User: I have a NifU-like protein from Actinomycetes as the target and a 72-residue minibinder against it.

Target: MTEPEKIEQFRRTLAQDGYHLAVAESPGSVVVTITADPESCNDCLAPKAVLRGMLAPALGVPPEDIELRYPGEAGEDTEGKNT

Starting design: SREMRLREFKEFLKKLKKEVKSMSKKTKMKIKRLALTTKNILKEEMKKEGPKELYYEVFEEIDELIEVIDNN

Computed backbone of the complex, before any changes:
Amino acid sequence: MTEPEKIEQFRRTLAQDGYHLAVAESPGSVVVTITADPESCNDCLAPKAVLRGMLAPALGVPPEDIELRYPGEAGEDTEGKNT
Amino acid sequence: SREMRLREFKEFLKKLKKEVKSMSKKTKMKIKRLALTTKNILKEEMKKEGPKELYYEVFEEIDELIEVIDNN
Repeated sequence: MTEPEKIEQFRRTLAQDGYHLAVAESPGSVVVTITADPESCNDCLAPKAVLRGMLAPALGVPPEDIELRYPGEAGEDTEGKNT
Repeated sequence: SREMRLREFKEFLKKLKKEVKSMSKKTKMKIKRLALTTKNILKEEMKKEGPKELYYEVFEEIDELIEVIDNN
């Protein structure tokens, strides 16, 4: 299990700016998905490399093991629920 | 190891200090908030593992990043 207290700290930080953080474990990596409130700006997030680097100590993994998905980039079937 | 992770993070912070100067004010503020959150997390880690010089080196790098953000 990841360290939920550390993840919650980042979740609160991102929520202040209108972003929602979801963490999912995958074989060989940790997938971090960021979604934005409907009127939030997708370009207002820190660059991926920056967020990945800050998350790594909290997740206890190297940044290269973090698969970071920003809003609008998740065109894959990660959340296959649509209308 | 934990020590290797902290050294990698310190190098990341040094590189970020150079890159943040060209970022927008809005992006800098988001980075500052993330850095403060990470600092708090690492302080809790140090309480569990005991104080080590490497932790203080990382805290100093975080503080320098924040200073660069605040002054640029």

How does the binder sit?

Model: All structures and binding effects here come from computation, with nothing measured. The binder engages through two helices. On helix 1, Phe9 and Phe12 cover the target's Gly53 and Met54. On helix 2, Ile31 meets target Val50, Leu34 lies against target Phe10, Leu51 and Met54, and Thr37 and Ile41 adjoin target Gln9 and Phe10. Salt bridges link binder Lys30 and Arg33 to target Asp17, and binder Glu45 to target Lys6.

User: Call the best design so far the parent. Does Phe9→Ser with Thr38→Ile outperform it?

Model: No, it is predicted to underperform. Ser9 only grazes target Pro57, where the ring spanned Gly53, Met54 and Pro57. Ile38 trades a hydrogen bond to the target's Met54 backbone for nonpolar contact with Phe10 and Met54. Either substitution could be responsible.

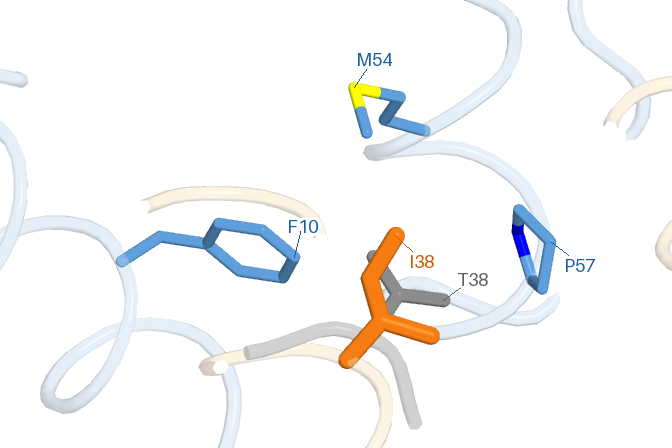
Thr38→Ile near target Phe10, Met54 and Pro57, with the old side chain gray, the new one orange and target residues blue. Each close-up shows one of several predicted models, with close polar atoms joined by dashes; a bond that most other predictions lack is treated as absent in the text.

User: Would you expect Thr27→Ile to help the binder engage?

Model: No, predicted engagement is about the same. Thr27 skims target Ala46 and Pro47, while isoleucine rests against Cys44 and Leu45 in that loop. The new contact brings no clear benefit in this round, so the parent stays.

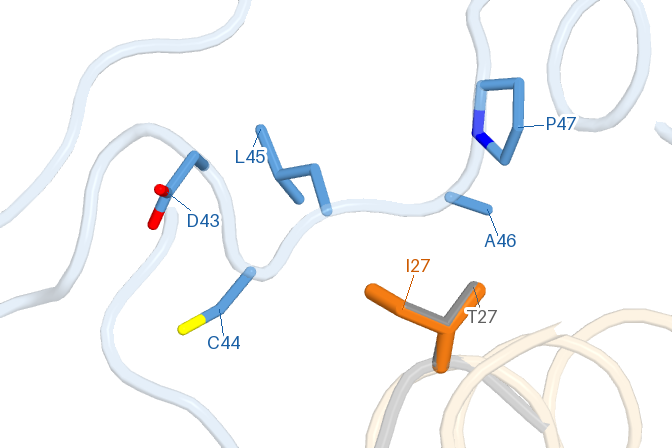
Thr27→Ile beside target Cys44, Leu45, Ala46 and Pro47.

User: Would Arg33→Lys with Phe59→Leu be a gain or a loss?

Model: A predicted gain, and this becomes the parent. Lys33 keeps the salt bridge to target Asp17, and position 59, on helix 3, has no lasting target contact with either residue. Binder Arg2 gains a hydrogen bond to the target's Pro57 backbone, while Thr38 loses its bond to Met54. These contacts don't reveal which substitution helps.

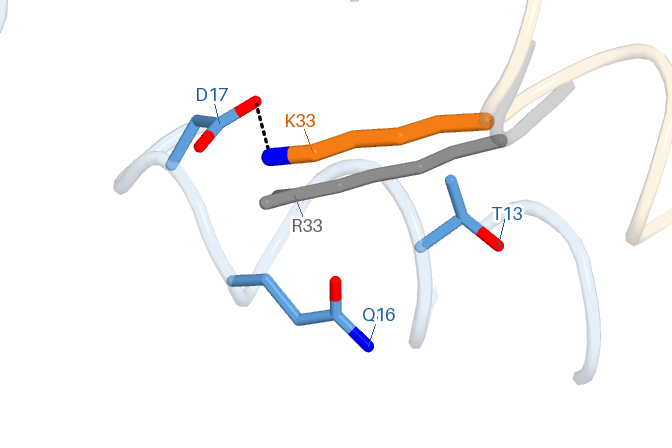
Arg33→Lys near target Thr13, Gln16 and Asp17.

User: Imagine the parent with Arg2→Lys and Phe12→Arg. How would its affinity compare?

Model: Predicted affinity is comparable, so neither is kept. Lys2 lets go of target Pro57 but also no longer sits by the like-charged Lys6. Arg12 exchanges the ring's contacts with target Val50, Gly53 and Met54 for a hydrogen bond to the Gly53 backbone and contact with Pro63. Gains and losses may cancel.

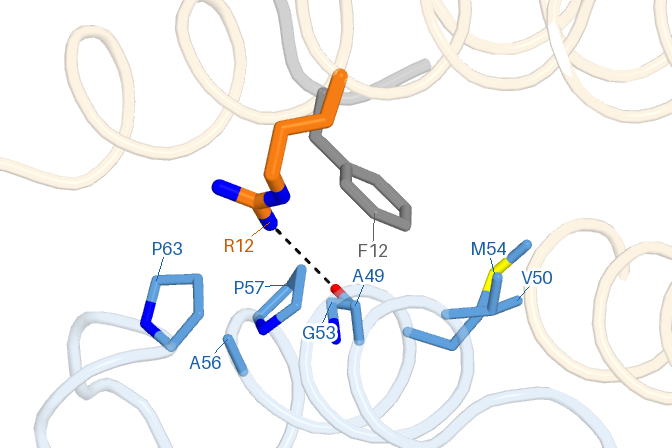
Phe12→Arg among target Val50, Gly53, Met54 and Pro63.

User: Can Glu8→Asp with Lys26→Ala out-bind the parent?

Model: No, the prediction is a tie, and the parent stands. Asp8 loses only a faint touch on target Pro62, and Ala26 still reaches target Cys44. That suggests the long lysine side chain is dispensable for this contact.

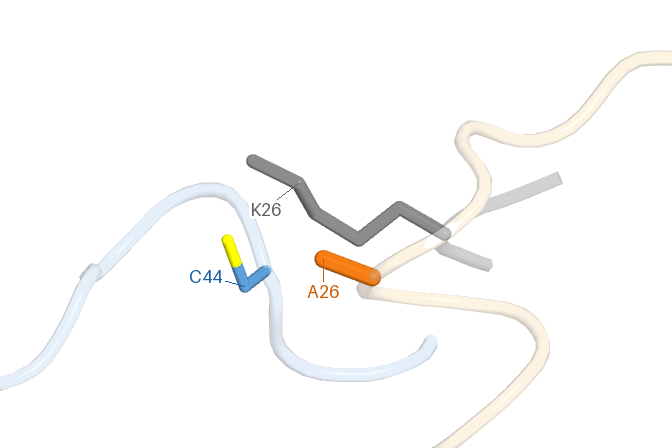
Lys26→Ala next to target Cys44.

User: Describe how the variant with Lys33→Arg and Leu34→Arg binds.

Model: It is predicted to bind more weakly than the parent. Arg33 keeps the bridge to target Asp17 and adds a hydrogen bond to Gln16. Arg34 also reaches Asp17, but lies among the target's nonpolar Phe10, Leu14, Leu51 and Met54. Burying charge there is plausibly costly, though this round also undoes the earlier substitution at 33.

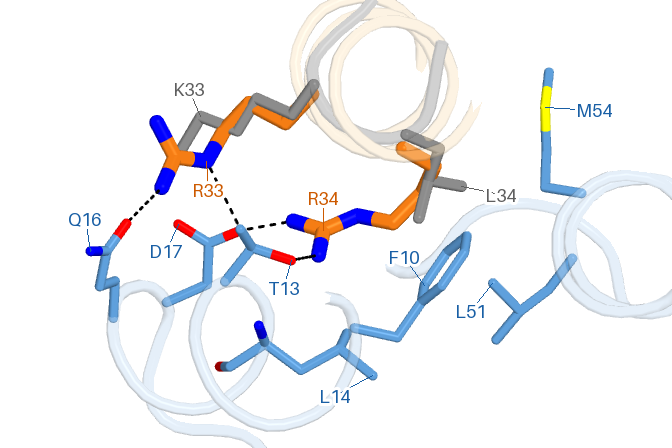
Leu34→Arg and Lys33→Arg with target Phe10, Leu14, Gln16, Asp17, Leu51 and Met54.

User: Is it correct to say that Glu8→Lys outperforms the parent?

Model: No, it underperforms in the prediction. Lys8 brushes target Glu64 instead of Pro62, without forming a salt bridge. Binder Arg5 slips from target Val61 and Pro62 to Gly60, and Arg2 loses its hydrogen bond. Perhaps another positive charge unsettles this arginine-rich stretch of helix 1.

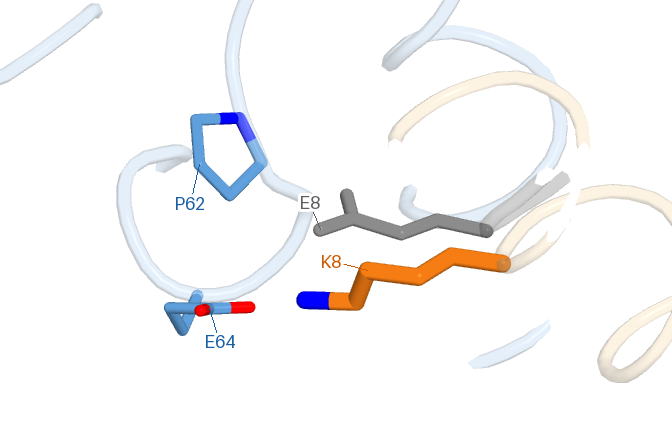
Glu8→Lys near target Pro62 and Glu64.

User: Should Glu45→Leu help engagement?

Model: No, it is expected to hinder it. Leucine still touches target Lys6 but cannot form glutamate's salt bridge. As the only substitution in this round, it offers good evidence that the charge pairing matters.

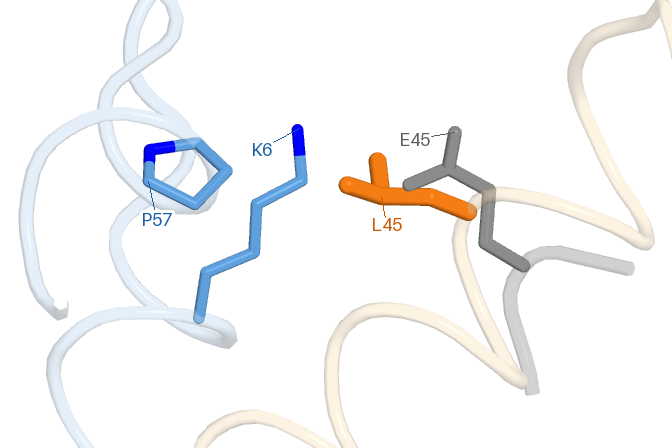
Glu45→Leu beside target Lys6 and Pro57.

User: On the current parent, would Thr27→Ile be a gain or a loss?

Model: A predicted gain, and it is carried forward. Threonine contacts target Pro47 here, whereas isoleucine lies along Cys44, Leu45 and Ala46, and binder Ile31 also picks up Ala46. The larger nonpolar side chain may cover this loop better. Since it tied before Lys33 and Leu59 were present, its benefit seems to depend on context.

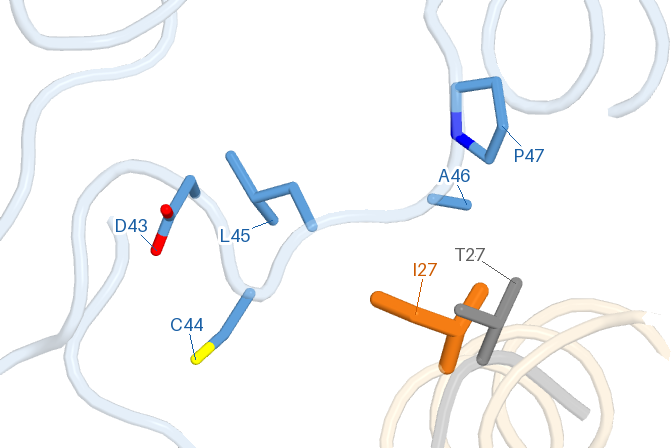
Thr27→Ile against the target loop from Asp43 to Pro47.

User: How would affinity compare with Leu34→Phe and Glu45→Arg?

Model: Predicted affinity is far lower than the parent's. Phe34 keeps leucine's contacts and adds target Leu14, though the ring may crowd the site. Arg45 hydrogen-bonds to the target's Pro57 backbone but replaces the Lys6 salt bridge with like charges side by side. Binder Arg2 also loses Pro57. The charge reversal is a likely contributor.

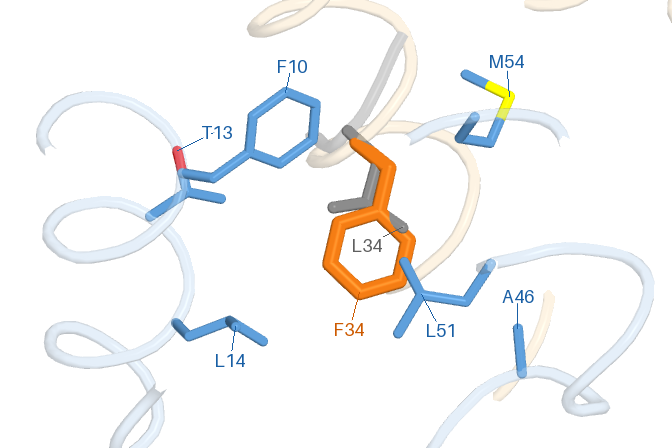
Leu34→Phe among target Phe10, Leu14, Leu51 and Met54.

User: Can Lys43→Ile out-bind the parent?

Model: No, the two are predicted to tie, so Lys43 stays. Neither side chain makes lasting contact with the target, which probably explains the indifference.

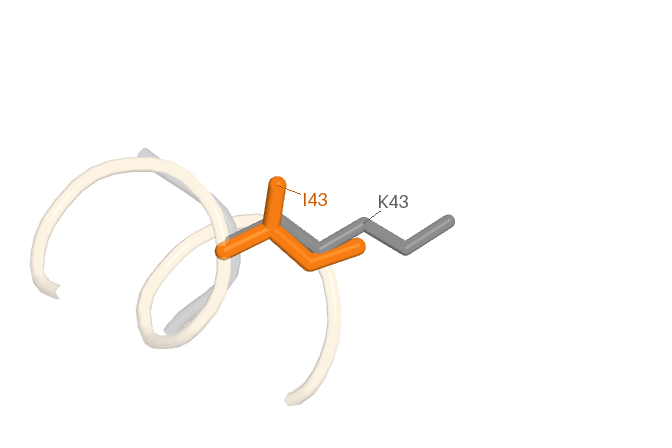
Lys43→Ile, with no target residue close enough to be drawn.

User: Describe how the Ile31→Tyr variant binds compared with the parent.

Model: Much more weakly, according to the prediction. Tyrosine keeps target Ala46 and Val50 and adds Pro47, but binder Ile27 loses target Leu45 and Ala46. The ring is probably too bulky for this spot, even though it touches more of the target.

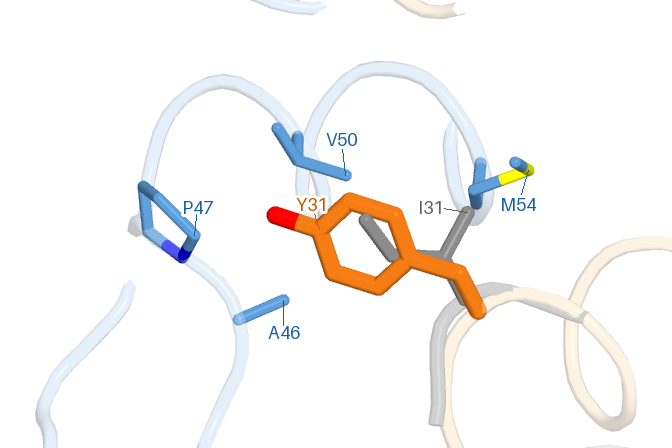
Ile31→Tyr near target Ala46, Pro47 and Val50.

User: Does Phe12→His with Thr37→Gln outperform the parent?

Model: No, it is predicted to do far worse. In the parent, Phe12 covers target Val50, Gly53 and Met54, while Thr37 fits against Gln9 and Phe10 and hydrogen-bonds to Thr13. The variant has no reliably modelled placement, so its contacts cannot be read and neither substitution can be singled out.

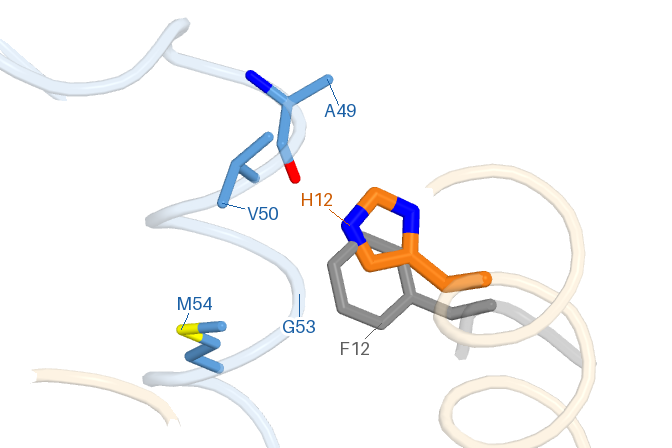
Phe12→His with target Ala49, Val50, Gly53 and Met54.

User: Would you expect Phe9→Asp with Ile27→Val to help?

Model: No, the pair should greatly hinder predicted engagement. Asp9 abandons target Gly53 and Met54 and hardly reaches Pro57, while Val27 retains only Cys44 of the target loop. Swapping a ring for a short, charged side chain beside a nonpolar surface looks the more damaging change, but that is an inference.

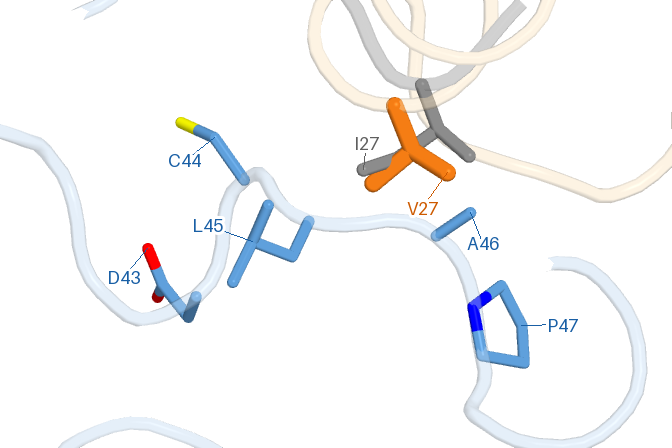
Ile27→Val beside target Cys44, Leu45 and Ala46.

User: Would Ile31→Val with Lys48→Thr be a gain or a loss?

Model: A computed gain, making this the parent. Val31 holds target Val50 but releases Ala46, and Thr48 gives up a marginal touch on target Met1. Binder Ile27 also loses target Leu45 and Ala46, so that loss alone cannot explain the Tyr31 result. Contacts don't account for this gain. A smaller residue may fit better at 31, but Thr48 could equally be responsible.

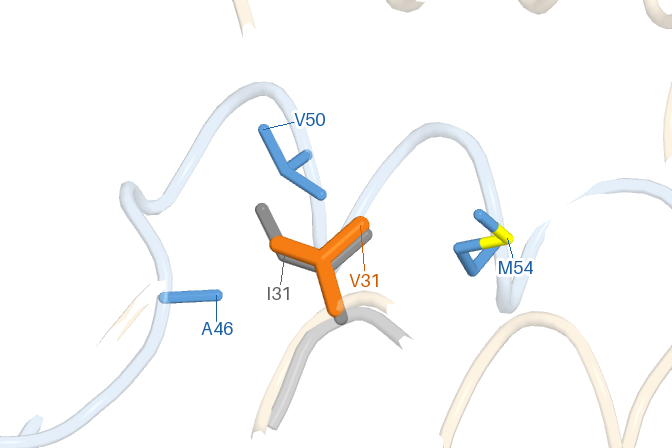
Ile31→Val near target Ala46, Val50 and Met54.

User: Imagine Ile41→Asp with Glu44→Met. How would affinity compare?

Model: It is predicted to be much lower. Asp41 keeps target Lys6, without a salt bridge, and loses Gln9 and Phe10. Met44 drops glutamate's contact with target Met1, and binder Val31 leaves target Val50. Losing the nonpolar cover over Phe10 may be the main cost.

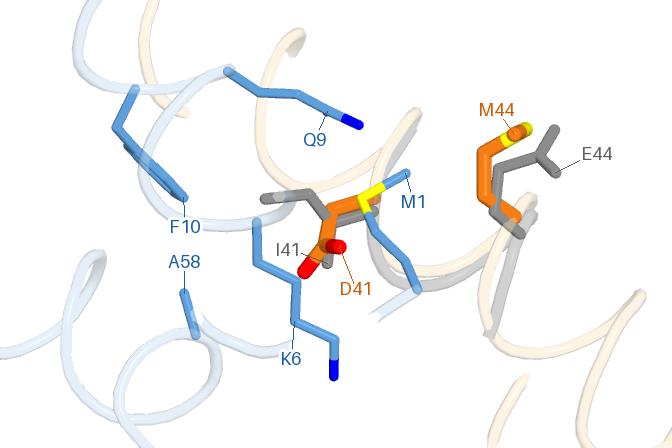
Ile41→Asp and Glu44→Met near target Met1, Lys6, Gln9 and Phe10.

User: Can Glu44→Trp with Glu45→Asp out-bind the parent?

Model: No, it is predicted to fall short. Trp44 still meets target Met1 and Asp45 still bridges to Lys6, but binder Arg2 loses its hold on target Pro57. Keeping the salt bridge is apparently no guarantee, and the cause could be tryptophan's bulk or aspartate's shorter reach.

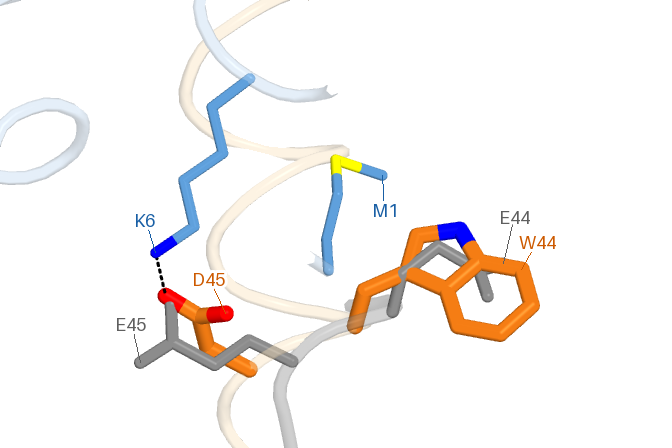
Glu45→Asp and Glu44→Trp beside target Met1 and Lys6.

User: Describe how the variant with Leu34→Phe and Thr37→Leu binds.

Model: Its modelled binding is far weaker than the parent's. Phe34 adds target Thr13 and Leu14 to its contacts, while Leu37 keeps Gln9 and Phe10 but cannot hydrogen-bond to Thr13. Binder Val31 and Ile41 lose target Val50 and Gln9 respectively. Two larger side chains a turn apart may push helix 2 out of place.

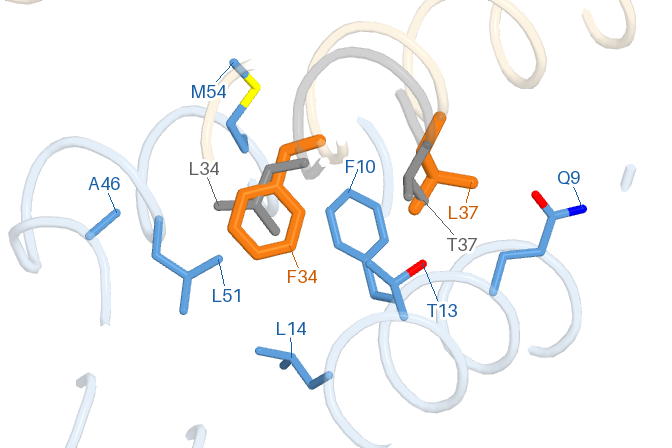
Leu34→Phe and Thr37→Leu with target Gln9, Phe10, Thr13, Leu14 and Met54.

User: Is it correct to say that Phe9→Ala with Glu45→Arg outperforms the parent?

Model: No, it is predicted to underperform by a wide margin. Ala9 retains target Pro57 but leaves Gly53 and Met54. Arg45 hydrogen-bonds to the backbone of target Pro57 and Ala58, yet faces the positive Lys6 where glutamate formed a salt bridge. Both substitutions plausibly contribute.

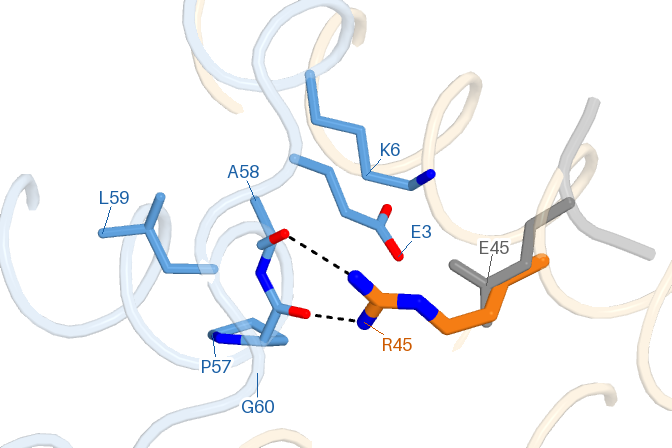
Glu45→Arg near target Lys6, Pro57 and Ala58.

User: Which design is best overall?

Model: The current parent, which carries Thr27→Ile, Ile31→Val, Arg33→Lys, Lys48→Thr and Phe59→Leu. It is predicted to bind far better than the start, and its interface is modelled with confidence.

Final design: SREMRLREFKEFLKKLKKEVKSMSKKIKMKVKKLALTTKNILKEEMKTEGPKELYYEVLEEIDELIEVIDNN

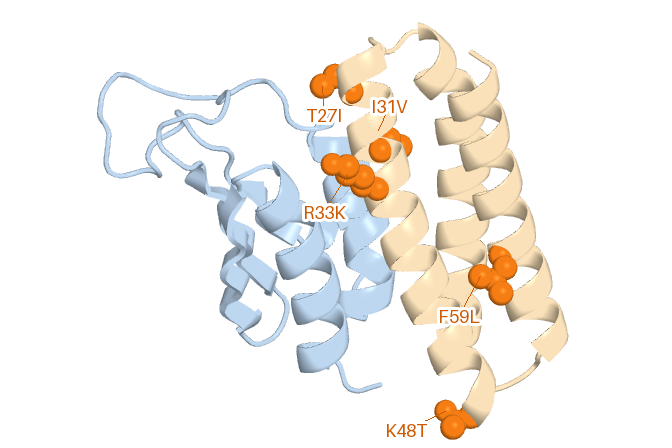
The whole final complex, with the target pale blue, the binder pale orange and side chains that differ from the start as orange spheres.

User: What does this target want from a binder?

Model: The predictions favor well-fitted nonpolar side chains over the target's Phe10, Val50, Leu51, Met54 and Pro57. On the binder, that means Phe9, Leu34 and Ile41, although every replacement there came with a second substitution. Phe12 shares this surface, but arginine there is tolerated alongside Lys2. Position 31 suits a compact residue such as valine, and isoleucine at 27 can help beside the target's Cys44 loop.

Around that core, they favor Lys30 and Lys33 facing target Asp17, Thr37 hydrogen-bonding to target Thr13, and Glu45 paired with target Lys6.

They argue against small or charged residues at 9, tyrosine at 31, bulk or charge at 34, aspartate at 41, lysine at 8, and losing the negative charge at 45. Extra contacts are a poor guide on their own, since several larger side chains touch more of the target in designs predicted to bind worse.